The target was the bacterial tRNA threonylcarbamoyladenosine biosynthesis protein TsaE.

Target sequence: MEYICKNLDDTKKLAEEFANTLVGGEVITLTGDLGAGKTTFTQFLAKAFGIKEAVTSPTFTLMNQYLSGKLKLYHFDMYRIDDIDEILETGLTEYFGAKDAVCLIEWAENIKPLLPQKLIKISIEKLGENERKFIIER

Starting minibinder sequence: RLREYSSIIKGAVEIIEYNLLQMGHSEEEIEEAFEEFFEKYGGKMSPEELDKKMHKFFRKRFLQ

Here is the predicted structure of the unmutated complex.
């Protein structure tokens, strides 16, 4: 499904509507170029779960967890993973599919063989200063 | 010991240092680890390669 968000408020509403479809156990891949709005969308999604903390991409830790919302959020950033053995050695892939949580994975292509078959794929394309195109594939 | 490096490397150092301080590691531990890292890998690869090697080195040392 394709969504055109003409401003940040549209993006916020889309994130809220998307969050309402989640029940736990989802693994979501989030793709887009630098500046496409991945962090903004993630922050709106976290707020929809009731998470109060600021959410930032976990470029060093590989995964940050946010446990205070109605659903837990496990946020991954795989940008710097060259070899899937790196992530396997951490044990972090054990979080994928956790029934009380949602996994959100940036740069998931770097760990493609480790992803479950059932994924929600979100891609973000920048169309203008505040205008974004979202493609959500279930 | 930090050398003059590209903005990529300076950014990586800042991110790693911030995270390790938040986890409760001392400035002395962190500085020693950076000295060890740059002694071992400094000047041997591109900034992009060094950035990834740095993240991997520090994860193994402090997160496992």

All structures and outcomes here came from computation, with nothing measured by experiment.

## Step 1: R59D and Q64M

The R59D/Q64M variant was predicted to bind far worse than the starting design, our first baseline. The binder's Arg59, in helix 3, had hydrogen-bonded to the backbone of target Thr59 and Phe60 and formed a salt bridge with Glu86, while Gln64 only grazed the target. The variant had no reliable pose, perhaps because aspartate would repel Glu86.

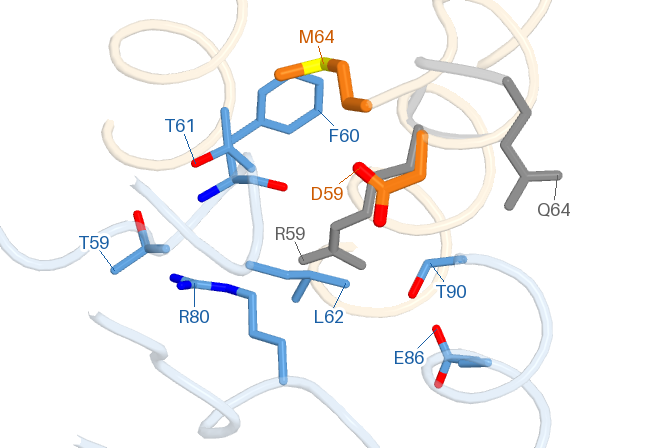
R59D and Q64M laid onto the earlier pose near target Thr59, Phe60 and Glu86, with old side chains gray, new ones orange and target residues blue. In every panel, a dashed line is a polar contact in that particular model; the text follows the consensus of the predictions, so the two can differ.

## Step 2: I15V and I16L

For I15V with I16L, the prediction was a loss of affinity. In helix 1, binder Ile16 had rested against target Phe60, with Ile15 at the fringe. Both replacements stayed hydrophobic, yet no convincing complex emerged, hinting that side-chain shape mattered here too.

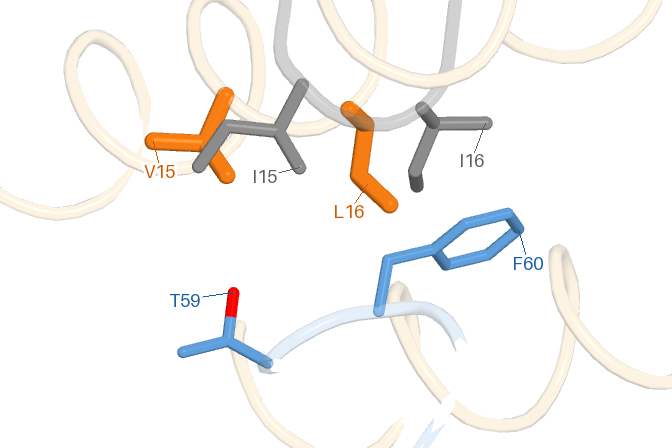
I15V and I16L beside target Thr59 and Phe60.

## Step 3: K52N and K56W

With K52N and K56W, the modelled interface was worse than the baseline's. Binder Lys52 had formed a salt bridge with target Asp82, and Lys56 had lain against Glu86. Removing two positive charges beside these acids may explain why the pose became uncertain.

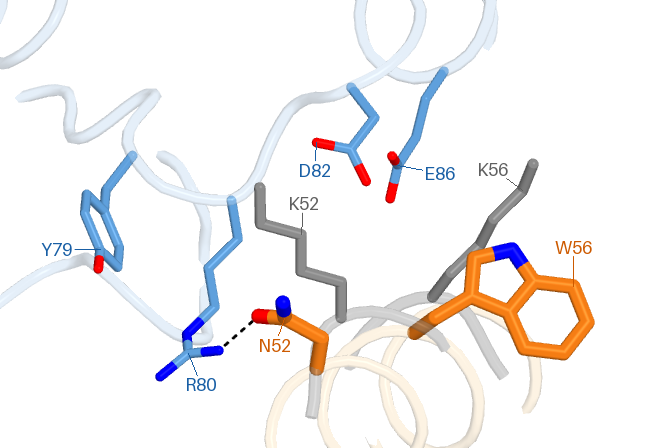
K52N and K56W near target Arg80, Asp82 and Glu86.

## Step 4: N19D, F58M and R59S

Following N19D, F58M and R59S, predicted binding was reduced. All three original binder residues had touched target Phe60, and the variant could not be placed confidently. Serine probably lacked the reach to replace arginine's contacts, though the three effects could not be separated.

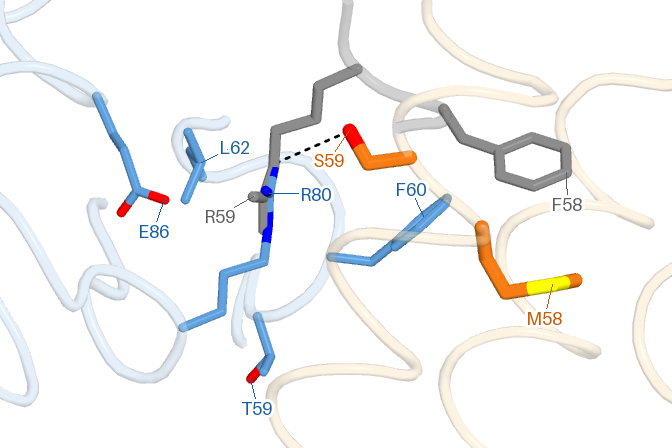
R59S and F58M near target Phe60, Leu62 and Glu86.

## Step 5: F58M and R59Y

The F58M/R59Y variant was expected to bind more strongly and became the baseline. Binder Met58 kept the contact with target Phe60. Tyr59 gave up arginine's hydrogen bonds and salt bridge but packed against Thr61, Leu62 and Thr90, a patch that plausibly suited a broad ring.

Elsewhere, binder Lys56 gained salt bridges with target Asp82 and Glu86, and Lys52 reached Tyr79, while binder Asp51 and His55 lost their polar links to Arg80. Since F58M also appeared in step 4, the pair of results pointed toward tyrosine without isolating it.

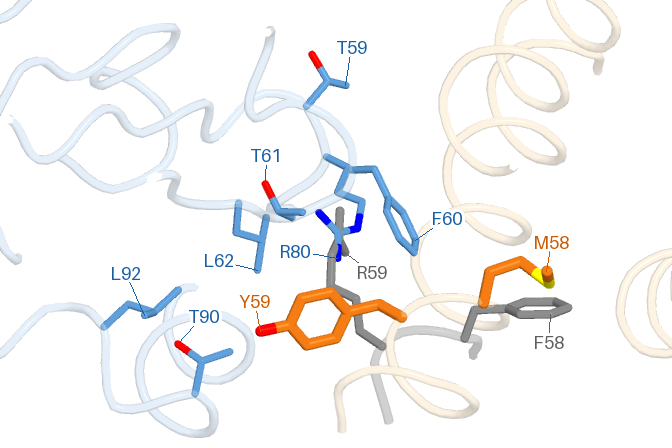
R59Y and F58M near target Phe60, Thr61, Leu62 and Thr90.

## Step 6: I16V and H55N

The I16V/H55N variant was dropped, with far worse predicted binding. Binder Ile16 and His55 had both contacted target Phe60, and His55 also met Thr59 and Arg80. No dependable pose remained, possibly because two smaller side chains left Phe60 poorly covered.

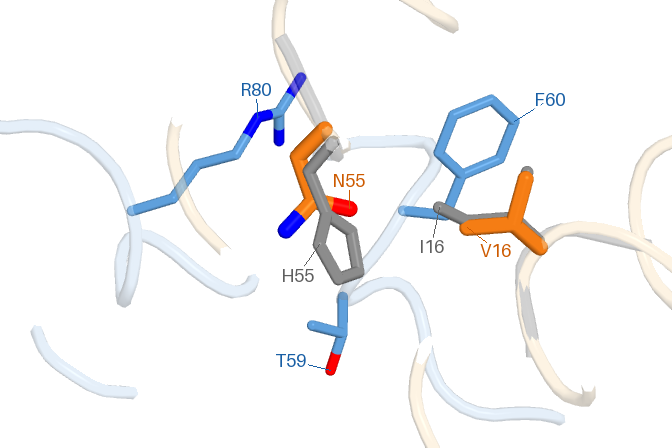
H55N and I16V laid onto the earlier pose beside target Thr59, Phe60 and Arg80.

## Step 7: R3E, I16P and K56R

R3E, I16P and K56R together brought a large predicted loss of affinity, with no trustworthy pose. Binder Arg3 had made no steady contact, and K56R preserved the charge facing target Asp82 and Glu86. Proline was a natural suspect, since it could distort helix 1 where Ile16 had met target Phe60.

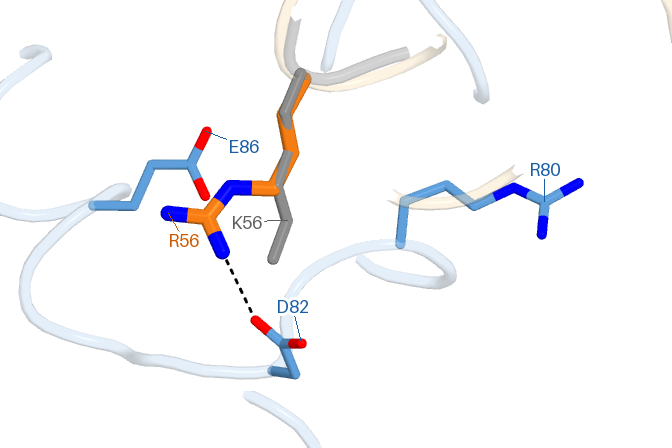
K56R near target Arg80, Asp82 and Glu86.

## Step 8: D51N and H55L

With D51N and H55L, the computed interface improved on the baseline, and both were carried forward. Binder Asp51 had no steady partner by then, and Asn51 merely brushed target Tyr79. Leu55 kept histidine's contacts with Phe60 and Arg80 and traded Thr59 for Tyr79. A hydrophobic side chain plausibly fitted better between those two aromatic residues.

Binder Lys52 and Lys56 also gained hydrogen bonds to the backbone of target Tyr79 and Arg80, respectively, and binder Asn19 reached Thr61.

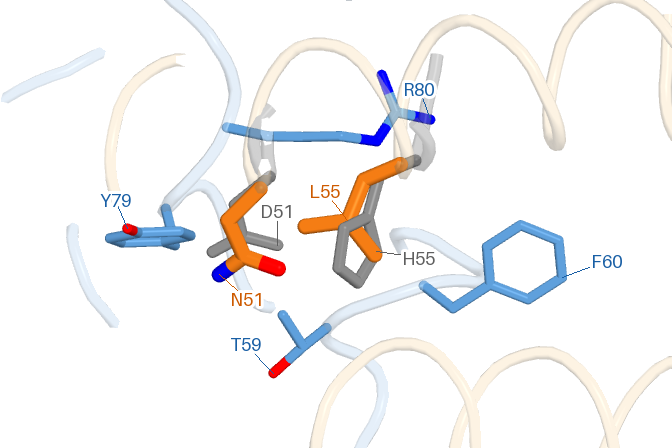
H55L and D51N beside target Phe60, Tyr79 and Arg80.

## Step 9: R1G and K56R

After R1G and K56R, predicted binding fell sharply. Binder position 1 made no steady contact in either form. Lys56 had engaged target Arg80, Asp82 and Glu86, whereas Arg56 lay against Glu86 and paired with Glu89. The whole binder had changed pose, so the loss could not be pinned on arginine's local fit.

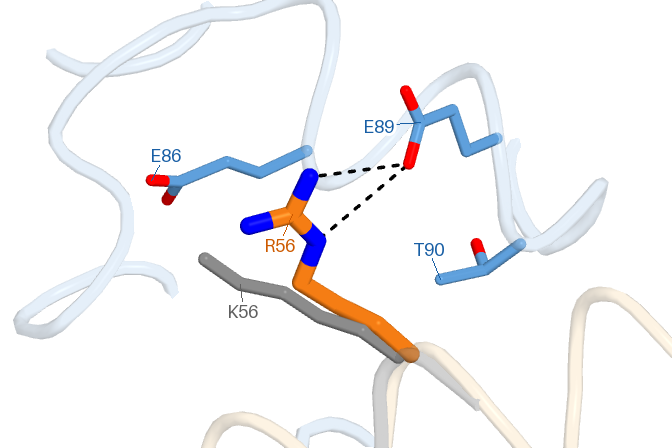
K56R near target Glu86, Glu89 and Thr90, with the old binder laid onto the new pose.

## Step 10: L20M and M23I

The L20M/M23I variant was modelled as binding much less strongly. The pose shifted again: Met20 lacked the contact that binder Leu20 had made with target Phe60, and position 23 went from skimming Thr61 to skimming Gln65 and Leu67. Leucine may have helped hold helix 1 against Phe60.

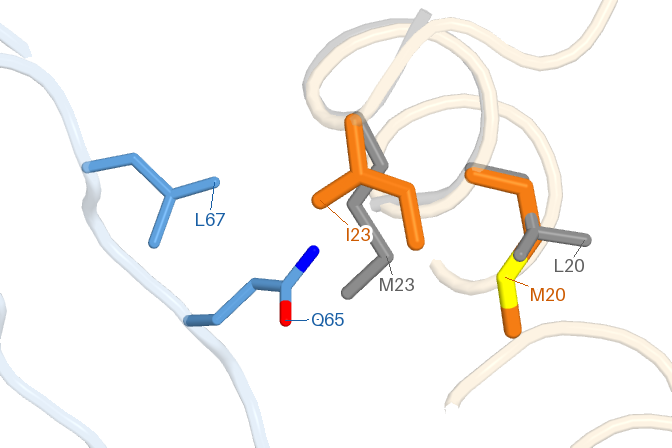
M23I and L20M with target Gln65 and Leu67, the old binder laid onto the new pose.

## Step 11: M58V and Y59W

The M58V/Y59W variant was set aside as a far weaker predicted binder, without a credible pose. Binder Met58 had touched target Phe60, while Tyr59 by now spanned Phe60, Thr61, Leu62, Arg80 and Thr90. Tryptophan may have been too bulky, or valine too short and unfavorable in a helix.

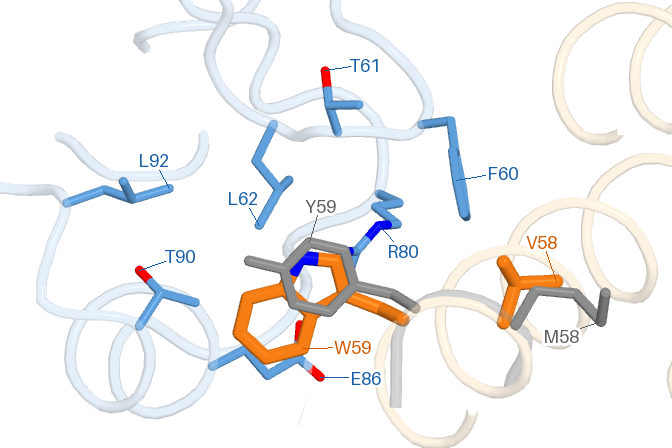
Y59W and M58V laid onto the earlier pose near target Phe60, Leu62 and Thr90.

## Step 12: I15N, L20F and L55A

For I15N, L20F and L55A, the computed outcome was a steep drop in affinity. All three binder positions had bordered target Phe60, and the pose was no longer clear. Alanine could hardly fill leucine's place among Phe60, Tyr79 and Arg80, though polar Asn15 or bulky Phe20 may also have hurt.

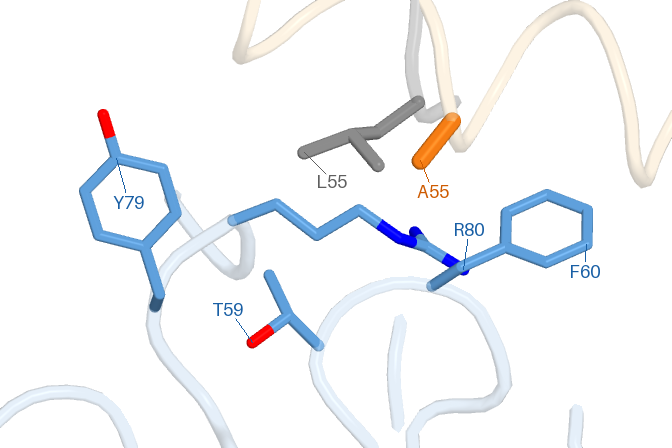
L55A laid onto the earlier pose beside target Phe60, Tyr79 and Arg80.

## Step 13: H25F and Y59R

With H25F and Y59R, the predicted interface was far poorer than the baseline's, and placement was uncertain. Binder His25, in a loop, had no steady target contact. Arginine had made good contacts at position 59 originally, but the revised interface may have come to depend on tyrosine's packing.

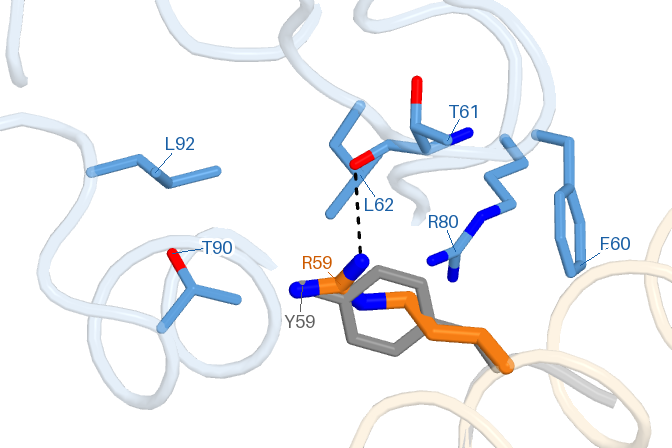
Y59R near target Thr61, Leu62 and Thr90.

## Step 14: N51Y and Y59I

Following N51Y and Y59I, modelled binding was greatly reduced, and no firm pose was found. Binder Asn51 had only grazed target Tyr79, so a large ring there might have crowded it. Isoleucine at 59, although hydrophobic, probably could not span the surface tyrosine had covered.

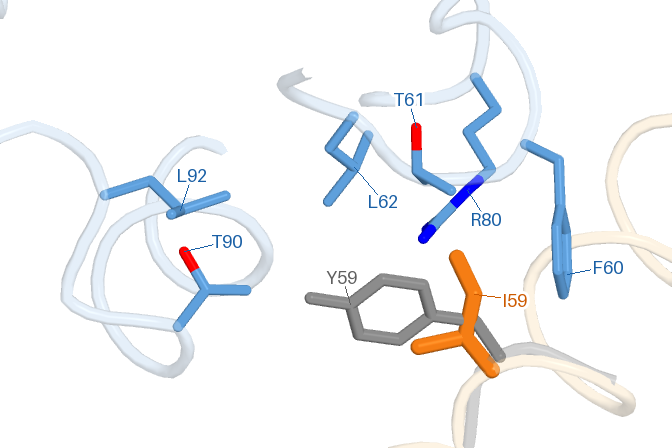
Y59I laid onto the earlier pose near target Phe60, Leu62 and Thr90.

## Step 15: M23Q and Y59K

The M23Q/Y59K variant was expected to bind far less strongly and lacked a reliable pose. Binder Met23 had made only slight contact with target Thr61. The likelier cost was at position 59, where a flexible, charged chain replaced the ring against target Leu62.

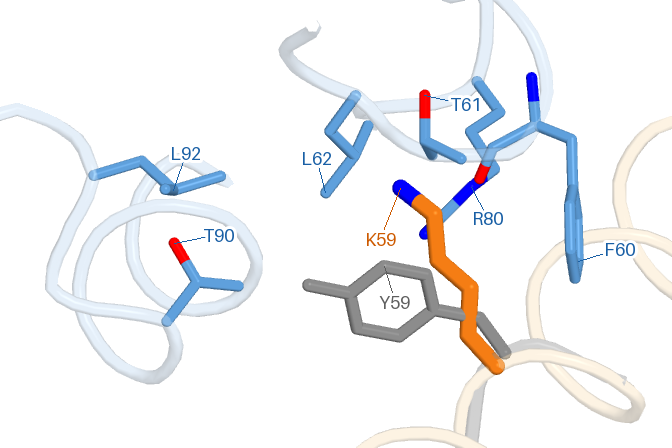
Y59K laid onto the earlier pose near target Thr61, Leu62 and Thr90.

## Step 16: N19S and Y59R

The N19S/Y59R variant was discarded, predicted to bind far worse and with its pose unresolved. Binder Asn19 had touched target Phe60 and Thr61. Arg59 had now fared badly with two different companion replacements, strengthening the inference that losing tyrosine was the problem.

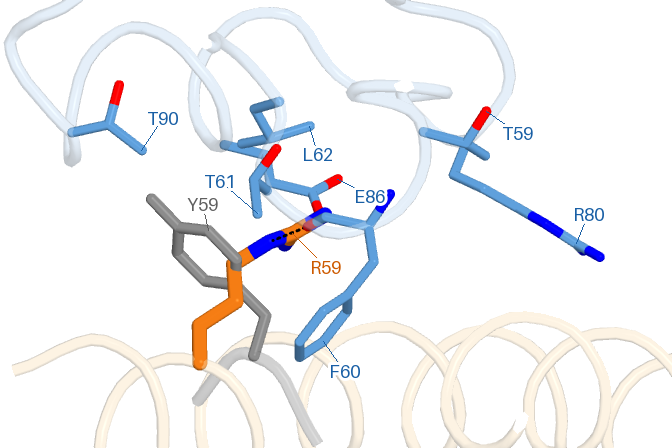
Y59R near target Phe60, Leu62 and Glu86.

## Step 17: G11E and G42A

G11E with G42A gave a predicted gain of affinity and a new baseline. Neither binder position, 11 in helix 1 or 42 in a loop, touched the target steadily before or after, so contacts did not explain the result. Replacing flexible glycines may have steadied the fold.

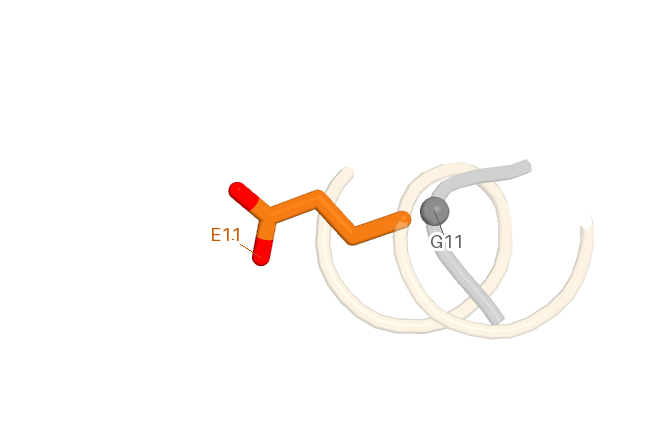
G11E, with no target residue close enough to be drawn.

## Step 18: N19A, K56R and F57Y

With N19A, K56R and F57Y, the modelled interface was better than the baseline's, and all three were kept. Binder Ala19 still met target Phe60 but lost Thr61, and position 57 stayed out of steady contact. Arg56 retained the salt bridges to Asp82 and Glu86 and hydrogen-bonded to Arg80's backbone, despite sitting near that residue's positive charge. Binder Tyr59 lost its contacts with Phe60 and Arg80.

No single replacement could be credited. K56R had also appeared in steps 7 and 9, so its effect apparently depended on its surroundings.

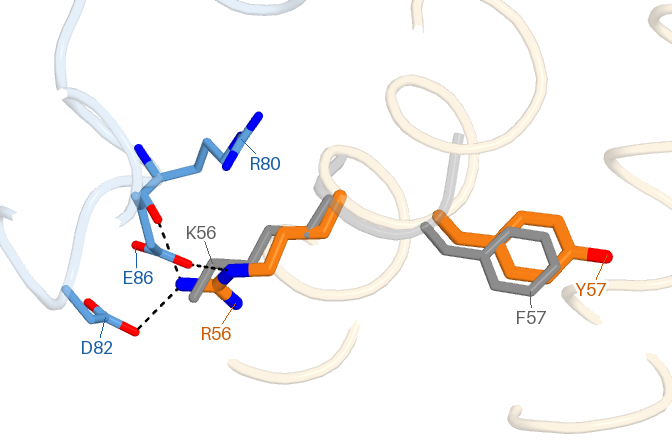
K56R and F57Y near target Arg80, Asp82 and Glu86.

## The overall picture

Step 18 produced the best design, with a confidently modelled interface and far better predicted binding than the start.

Final sequence: RLREYSSIIKEAVEIIEYALLQMGHSEEEIEEAFEEFFEKYAGKMSPEELNKKMLRYMYKRFLQ

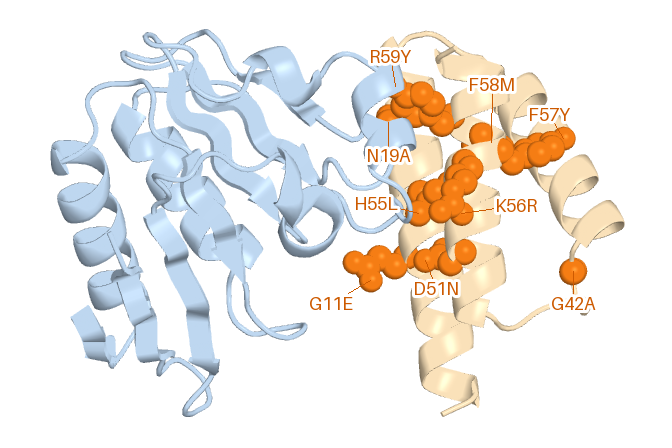
The whole final complex, with the target pale blue, the binder pale orange and side chains that differ from the start as orange spheres.

The predictions favored surrounding target Phe60 with nonpolar side chains from two helices: binder Ile16, Ala19, Leu20, Leu55, Met58 and Leu63. Leu55 also reached target Tyr79 and Arg80, and position 59 appeared best served by tyrosine against Thr61 and Leu62. Alongside this packing, the models favored long, positive side chains at binder positions 52 and 56, pairing with target Asp82 and, for 56, Glu86, while hydrogen-bonding to the backbone of Tyr79 and Arg80.

They disfavored variants that shrank position 55, removed both positive charges, or replaced Ile16, Leu20 or Tyr59, even with similar residues. Because every step combined replacements, these preferences remained inferences about each position.